Client: The target is an MftR C-terminal domain-containing protein from an Acidimicrobiales bacterium.

Target sequence: MSERTFFRYFTTKEQAALDPLVEWIDGIVSAIEDAPYTVPLFETATRLIDQGKDDAFPFGPEQVQAGILYYAYPEMQLAFSANMETFRSRVIDQVAARTGTQPHDAFPRALGSAMSAAMLGVIEAWLLGGCQDDLWDLVAHVLVQAGDQLVRPVPRSG

Starting minibinder: MSRRRRYSRETLSEQFDILEEVLEDLGLDDVLDYVREEREVFRETGEMSDDVYRKVMRRLAER

Predicted complex (target, then binder):
């Protein structure tokens, strides 16, 4: 990889291409943080996905460009992962607060980490599809699939 | 078919420039040749095939 080509694409232009995705994720996490603790996290996420479709996330050339750079240069993956780490920490805090546990406890760390990783995976699948799918539809579809695969019959409470 | 914004010839031309530059930098001649063929079609039609990005991103991810 040419250092010159890498430098040209990891300047202000590359930062601008990532910002809409970072802002989009920040909006989701912020809405979770603002929601009443009595509202399940999946319900808040589902409602935001439906509302966000009305706000028209731009599927412009900037997102496609970011995807190309993300897969062309490992340094781009590292930069995006640093942003995702911040969101992971915030989701961990929210899971802990809603379940009466602490951020260092196993459950909120495991669940918050899994939710953050799932969001990254959805974004990557969207990029690998060429940014042609509706990103909100992909997130909604994956949430339904995760529910079907990960939820078992409700155990007895006693 | 997904809902997509239409992009100007100038915008699509800039996207082809980036694709070619990245693929040349990485030495991925097979997909670079494909992109160049698709760029000739774009010059005549004003449109970029939906498959261009998908093929390029998948090829990059498989490295």
């Amino acid at each position: 990889m040419s250092e010159r080509t890498f430098f040209r694409y990891f300047t202000t232009k590359e930062q601008a291409a990532l910002d809409p995705l970072v802002e989009w994720i920040d909006g989701i996490v912020s809405a979770i943080e603002d929601a009443p603790y009595t509202v399940p996290l999946f319900e808040t996420a589902t409602r935001l996905i439906d509302q966000g479709k009305d706000d028209a996330f731009p599927f412009g050339p900037e997102q496609v460009q970011a995807g190309i750079l993300y897969y062309a240069y490992p340094e781009m993956q590292l930069a995006f992962s640093a942003n995702m780490e911040t969101f992971r920490s915030r989701v961990i805090d929210q899971v802990a607060a809603r379940t009466g546990t602490q951020p260092h406890d196993a459950f909120p760390r495991a669940l918050g980490s899994a939710m953050s990783a799932a969001m990254l995976g959805v974004i990557e699948a969207w990029l690998l599809g060429g940014c042609q799918d509706d990103l909100w539809d992909l997130v909604a579809h994956v949430l339904v699939q995760a529910g079907d695969q990960l939820v078992r019959p409700v155990p007895r409470s006693g | 078919m997904s809902r997509r914004r239409r992009y100007s010839r100038e915008t699509l031309s800039e996207q082809f420039d980036i694709l070619e530059e990245v693929l040349e930098d990485l030495g991925l001649d097979d997909v670079l040749d494909y992109v160049r063929e698709e760029r000739e079609v774009f010059r005549e039609t004003g449109e970029m095939s939906d498959d261009v990005y998908r093929k390029v991103m998948r090829r990059l991810a498989e490295r």

Consultant: The complexes are computer models, so every structure and binding outcome here is a prediction rather than a measurement.

Client: Is the binder variant p.Arg3His/p.Arg54Trp/p.Leu60Lys worth pursuing for binding?

Consultant: No, it's predicted to bind far worse, with no reliable placement on the target. In the parent sequence, our best design so far, Arg3 has no stable contact, Arg54 rests against target Gly129, and Leu60 sits against target Ile68, Tyr71 and Ala72. A charged lysine probably suits that hydrophobic patch poorly, though the edits can't be separated.

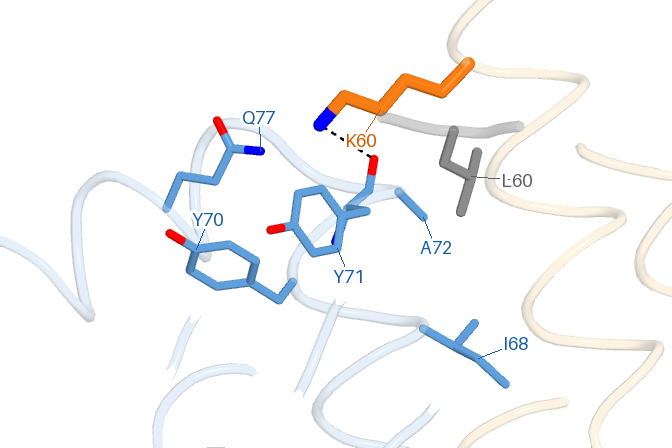
Binder edit p.Leu60Lys near target Ile68, Tyr71 and Ala72, with the old side chain gray, the new one orange and target residues blue. The close-ups each come from a single predicted structure, whose polar contacts are dashed; the text follows the consensus of the predictions, so the two can differ.

Client: Tell me what p.Asp25Asn/p.Ala61Pro/p.Arg63Asn does to affinity for the target.

Consultant: It lowers predicted affinity and leaves the binding position uncertain. In the parent sequence, Asp25 touches target Met1 and hydrogen-bonds to target Tyr73, Ala61 meets target Tyr71, and Arg63 bonds to the target backbone at Tyr71 and Ala72. Proline may distort the binder's third helix, and asparagine may lack Arg63's reach.

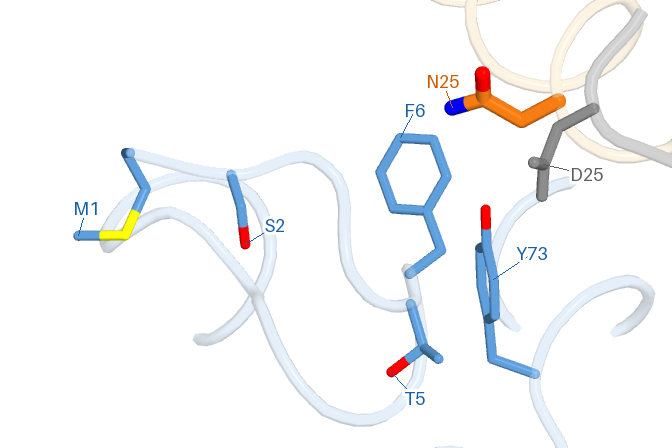
Binder edit p.Asp25Asn near target Met1, Phe6 and Tyr73.

Client: How would p.Gln15Tyr/p.Asp25Gln change the interaction with the target?

Consultant: It likely wouldn't change its predicted strength. Binder Tyr15 keeps target Pro61 and adds Val64, while binder Gln25 trades target Met1 for Phe6 and retains the Tyr73 hydrogen bond. The binder shifts, gaining bonds from its N-terminal loop but losing helix packing, which may cancel out.

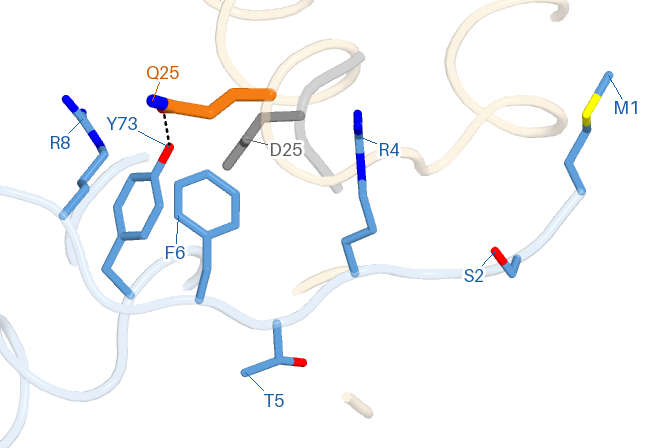
Binder edit p.Asp25Gln near target Met1, Phe6 and Tyr73.

Client: What's the effect of p.Ser2Thr/p.Ile18Val on binding?

Consultant: Neutral, as modelled. Binder position 2 has no lasting contact either way. The shorter Val18 loses target Tyr9 but keeps Gln65, suggesting the Tyr9 contact is dispensable.

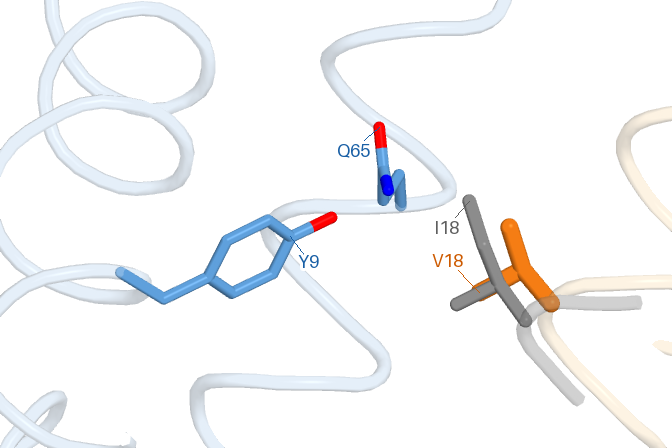
Binder edit p.Ile18Val near target Tyr9 and Gln65.

Client: Is p.Leu19Gln/p.Asp51Glu/p.Leu60Gly worth pursuing?

Consultant: No, predicted binding is far worse, and no dependable complex emerges. Binder Asp51 only grazes target Gln132, but both leucines cover target Ile68. Making one polar and removing the other's side chain plausibly strips that hydrophobic cover, and glycine also tends to loosen helices.

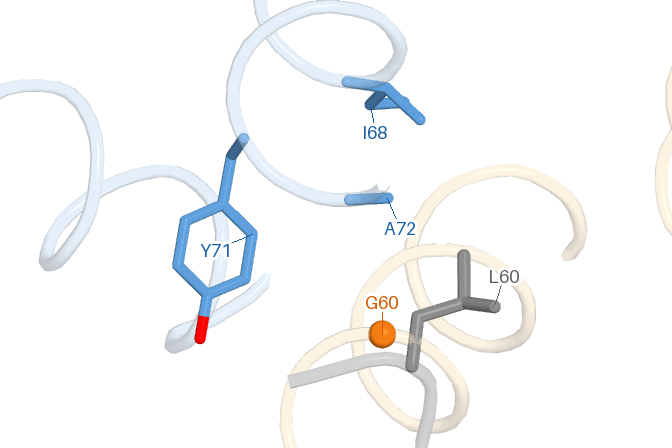
Binder edit p.Leu60Gly near target Ile68, Tyr71 and Ala72.

Client: Tell me what p.Arg3Lys does to affinity.

Consultant: It leaves predicted affinity about the same. The swap keeps the positive charge in the binder's N-terminal loop, and neither side chain settles against the target.

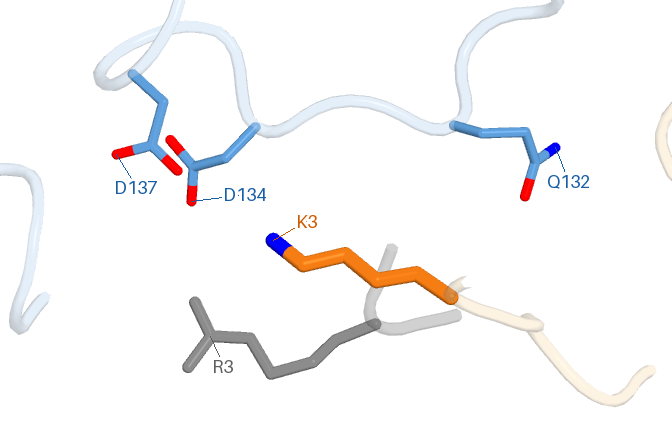
Binder edit p.Arg3Lys near target Gln132, Asp134 and Asp137, with the old binder overlaid on the new pose.

Client: How would p.Ile18Leu/p.Leu26Asn change the interaction?

Consultant: It's expected to make little difference. Binder Leu18 keeps target Gln65 and loses Tyr9. Binder Leu26 lies against target Ala72, whereas Asn26 just brushes Ala72 and Tyr73, so this position seems peripheral enough to accept a polar residue.

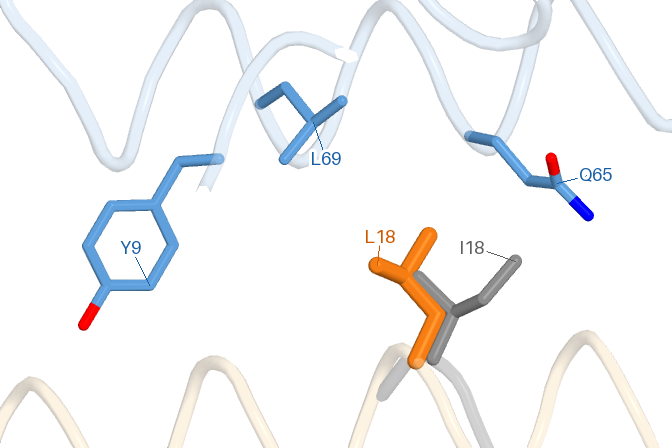
Binder edit p.Ile18Leu near target Tyr9, Gln65 and Leu69.

Client: What's the effect of p.Glu21Met/p.Leu60Phe?

Consultant: Negative, by prediction. Binder Met21 loses the hydrogen bond and packing that glutamate has with target Tyr9. Binder Phe60 still meets target Ile68, Tyr71 and Ala72, but the binder shifts, and its Met57 leaves target Val64 for Tyr71 and Leu128. Either the lost bond or the bulkier ring could be responsible.

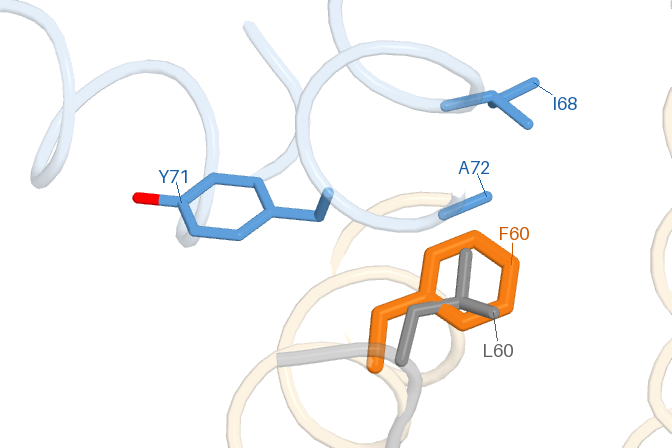
Binder edit p.Leu60Phe near target Ile68, Tyr71 and Ala72.

Client: Is p.Arg63Met worth pursuing?

Consultant: No, it's predicted to bind worse. The binder's terminal arginine hydrogen-bonds to the target backbone at Tyr71 and Ala72, where a helix ends and carbonyl oxygens are typically exposed. Methionine can't donate those bonds and finds no stable contact, which probably explains the loss.

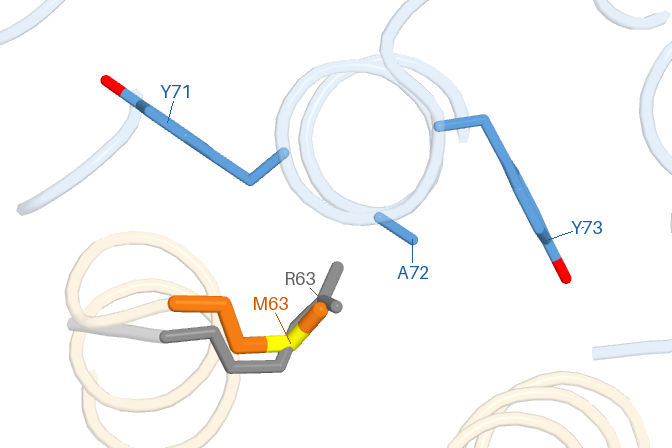
Binder edit p.Arg63Met near target Tyr71, Ala72 and Tyr73.

Client: Tell me what p.Tyr53Met/p.Leu60Lys does to affinity.

Consultant: It lowers predicted affinity sharply, leaving no trustworthy binding position. Binder Tyr53 normally covers target Val64 and Ile68, so the variant removes an aromatic ring while putting a charge where Leu60 meets the same hydrophobic surface. Lys60 is shared with the first step, making it a suspect, but the ring may matter too.

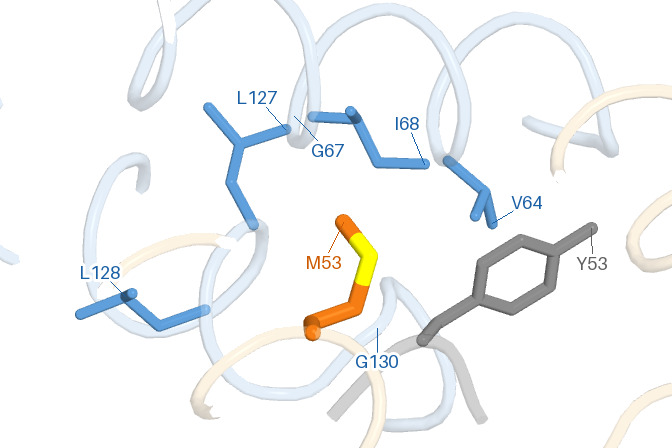
Binder edit p.Tyr53Met near target Val64, Ile68 and Leu127.

Client: How would p.Arg63Glu change the interaction?

Consultant: It would weaken it, according to the model. Binder Glu63 loses the bonds to target Tyr71 and Ala72, as methionine does. Polarity alone seems insufficient, since backbone carbonyls need a hydrogen-bond donor.

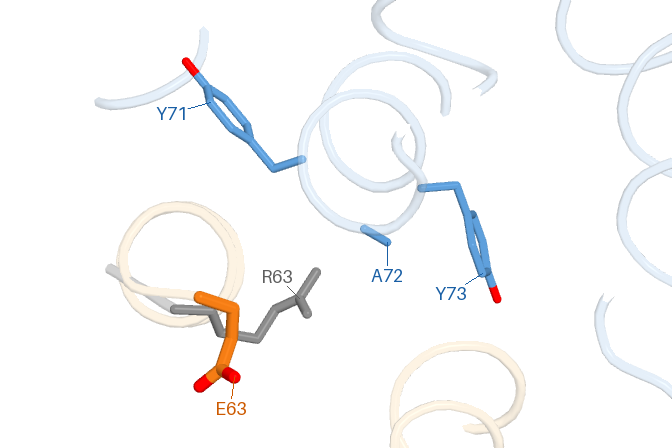
Binder edit p.Arg63Glu near target Tyr71, Ala72 and Tyr73.

Client: What's the effect of p.Glu14Arg?

Consultant: Positive, in the prediction, so this becomes the parent sequence. Binder Glu14 has no stable contact, and Arg14 lands near target Lys13, a like charge, so local contacts don't explain the gain. The binder does shift. Its Arg3 backbone bonds to target Asp134 and Asp137 and its Arg5 meets target Phe57, while Arg54 and Met57 lose some packing.

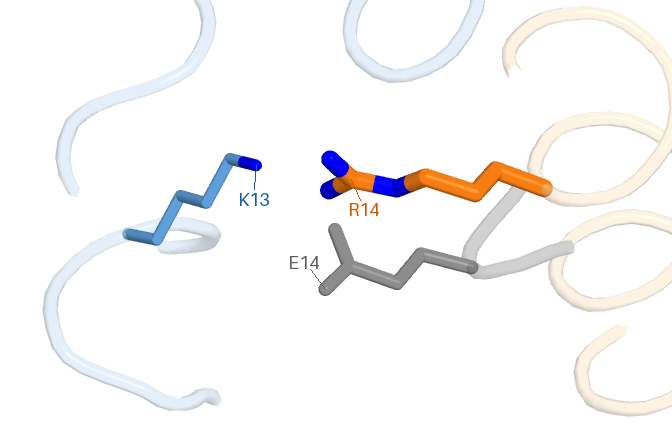
Binder edit p.Glu14Arg near target Lys13.

Client: Is p.Ser2Arg/p.Leu19Ala worth pursuing?

Consultant: Not for binding, which is predicted to stay about level. Binder Ser2 hardly reaches the target, whereas Arg2 forms a salt bridge with target Asp134 and bonds to the backbone at Gly52 and Asp55. However, binder Arg3 and Arg4 lose hydrogen bonds, and Ala19 only skims target Ile68. Gains and losses may balance.

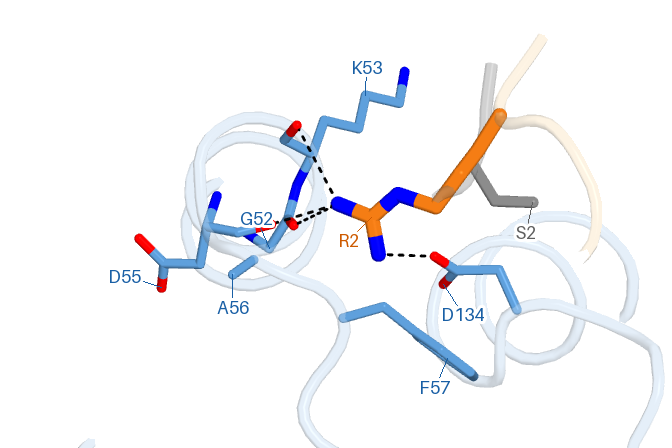
Binder edit p.Ser2Arg near target Gly52, Asp55 and Asp134, with the old binder overlaid on the new pose.

Client: Tell me what p.Ile18Val/p.Leu19Glu/p.Ala61Leu does to affinity.

Consultant: It lowers predicted affinity. Binder Ile18 now touches target Gln65 and Ile68, and valine loses the latter. Binder Leu61 keeps target Tyr71 and adds Leu128, but the binder shifts and sheds loop hydrogen bonds. Binder Glu19 puts a charge against hydrophobic target Ile68, a plausible cost that this step doesn't isolate.

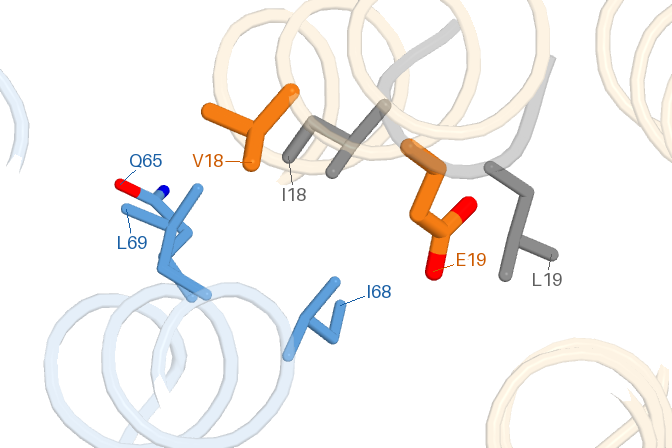
Binder edits p.Ile18Val/p.Leu19Glu near target Gln65, Ile68 and Leu69.

Client: How would p.Gln15Ile/p.Ile18Leu change the interaction?

Consultant: It's predicted to strengthen it, and both edits enter the parent sequence. Binder position 15 still meets target Val64, and position 18 still meets Gln65 and Ile68. Isoleucine probably suits that valine better than polar glutamine does, though neither edit can take sole credit. Binder Tyr7 also moves from target Pro61 and Cys131 to Gly130 and Gln132.

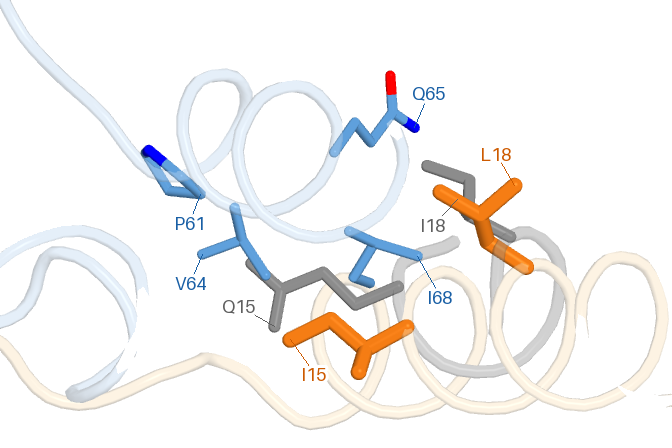
Binder edits p.Gln15Ile/p.Ile18Leu near target Pro61, Val64, Gln65 and Ile68.

Client: What's the effect of p.Val22Ile?

Consultant: Negative, as computed. Binder Val22 touches both target Ile68 and Tyr73, while isoleucine keeps only Ile68. The extra carbon may fit poorly between them.

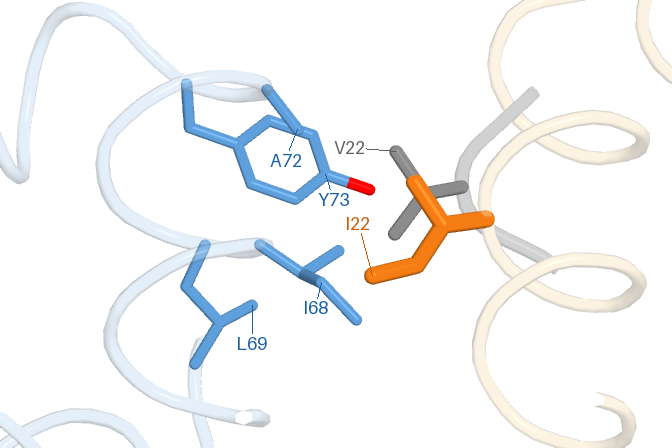
Binder edit p.Val22Ile near target Ile68, Ala72 and Tyr73.

Client: Is p.Arg5Leu/p.Leu19Phe/p.Leu60Ala worth pursuing?

Consultant: No, it's expected to bind far worse. Binder Leu5 still touches target Gln132 but loses arginine's hydrogen bonds there and to target Phe59. Binder Phe19 stays on target Ile68, although Val22 loses it. Binder Ala60 gives up target Ala72 and scarcely reaches Tyr71. Both the loop and the hydrophobic packing suffer, so either could drive the drop.

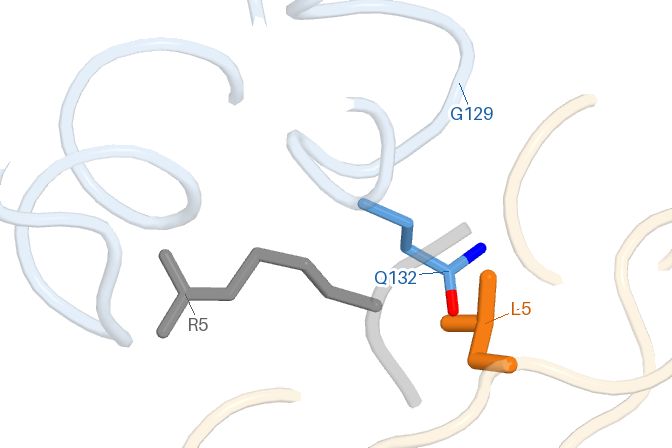
Binder edit p.Arg5Leu near target Gly129 and Gln132, with the old binder overlaid on the new pose.

Client: Tell me what p.Arg4Gln/p.Arg14Glu does to affinity.

Consultant: It leaves predicted affinity essentially unchanged. Binder Gln4 loses a salt bridge to target Asp133 and a hydrogen bond to Gln132, while binder Leu18 gains target Tyr9 and Leu69, perhaps compensating. Binder position 14 only grazes the target either way, so Arg14's earlier benefit may depend on context.

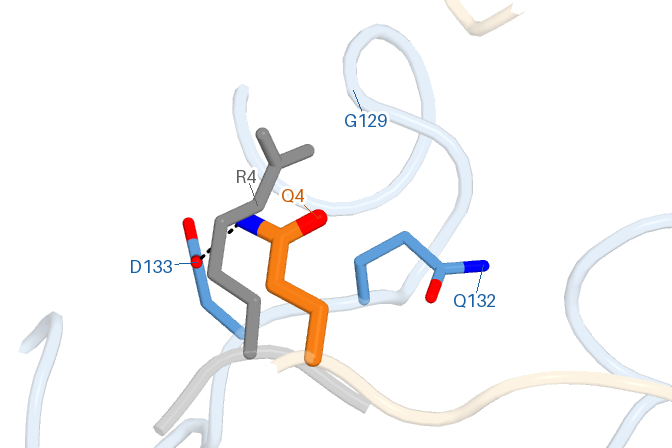
Binder edit p.Arg4Gln near target Gly129, Gln132 and Asp133.

Client: How would p.Thr11Ser/p.Leu18Ile/p.Arg58Met change the interaction?

Consultant: It would strengthen it in the model, so all three carry forward. Binder Ser11 keeps target Pro61, and Ile18 keeps Gln65 and Ile68. Binder Met58 lightly touches target Leu128, where arginine has no stable contact. In the binder's loop, Arg5 gains a bond to the backbone of target Asp133 and Tyr7 reaches target Gly60. These small changes don't clearly explain the gain.

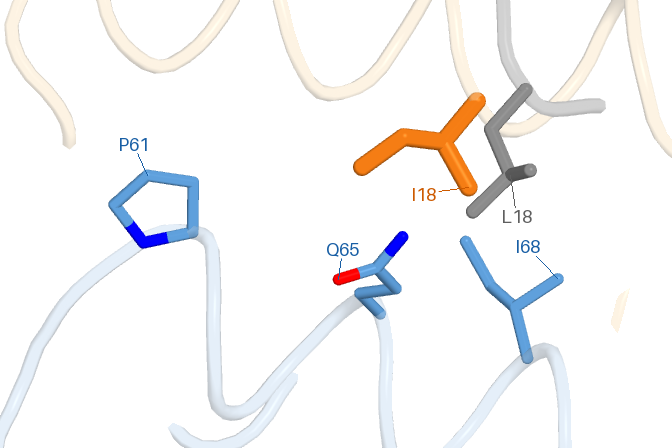
Binder edit p.Leu18Ile near target Pro61, Gln65 and Ile68.

Client: Which design is best overall?

Consultant: That last one, with a confidently modelled interface and far better predicted binding than the start. It carries p.Thr11Ser/p.Glu14Arg/p.Gln15Ile/p.Arg58Met, with position 18 back to isoleucine.

Final sequence: MSRRRRYSRESLSRIFDILEEVLEDLGLDDVLDYVREEREVFRETGEMSDDVYRKVMMRLAER

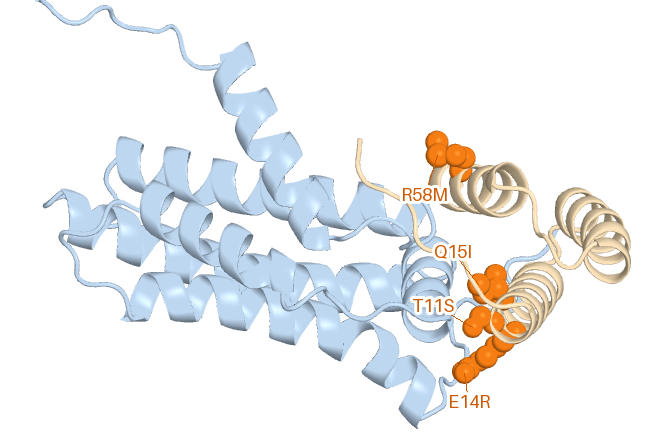
The whole final complex, with the target pale blue, the binder pale orange and side chains that differ from the start as orange spheres.

Client: What does this target want from a binder?

Consultant: The predictions favor hydrophobic cover along the target helix bearing Pro61, Val64, Ile68, Tyr71 and Ala72. The binder's first helix supplies Ile15, Ile18, Leu19 and Val22, and its third supplies aromatic Tyr53, Met57, Leu60 and small Ala61. Every variant replacing Leu60 is predicted to bind worse, although always alongside other edits.

Around that patch, the models favor polar anchors. Binder Arg63 bonds to the backbone of target Ala72, while binder Arg4, Arg5 and Tyr7 engage the target loop from Gly129 to Asp133. In the final model, binder Arg14 also forms a salt bridge with target Glu62, and binder Asp25 with target Arg8. Binder positions 2, 3 and 26 look tolerant.

The clearest things to avoid are replacing binder Arg63 with a side chain that can't donate hydrogen bonds and enlarging Val22 to isoleucine. More tentatively, the predictions disfavor charged or tiny residues at binder position 60, polar ones at 19, proline at 61 and losing Arg5.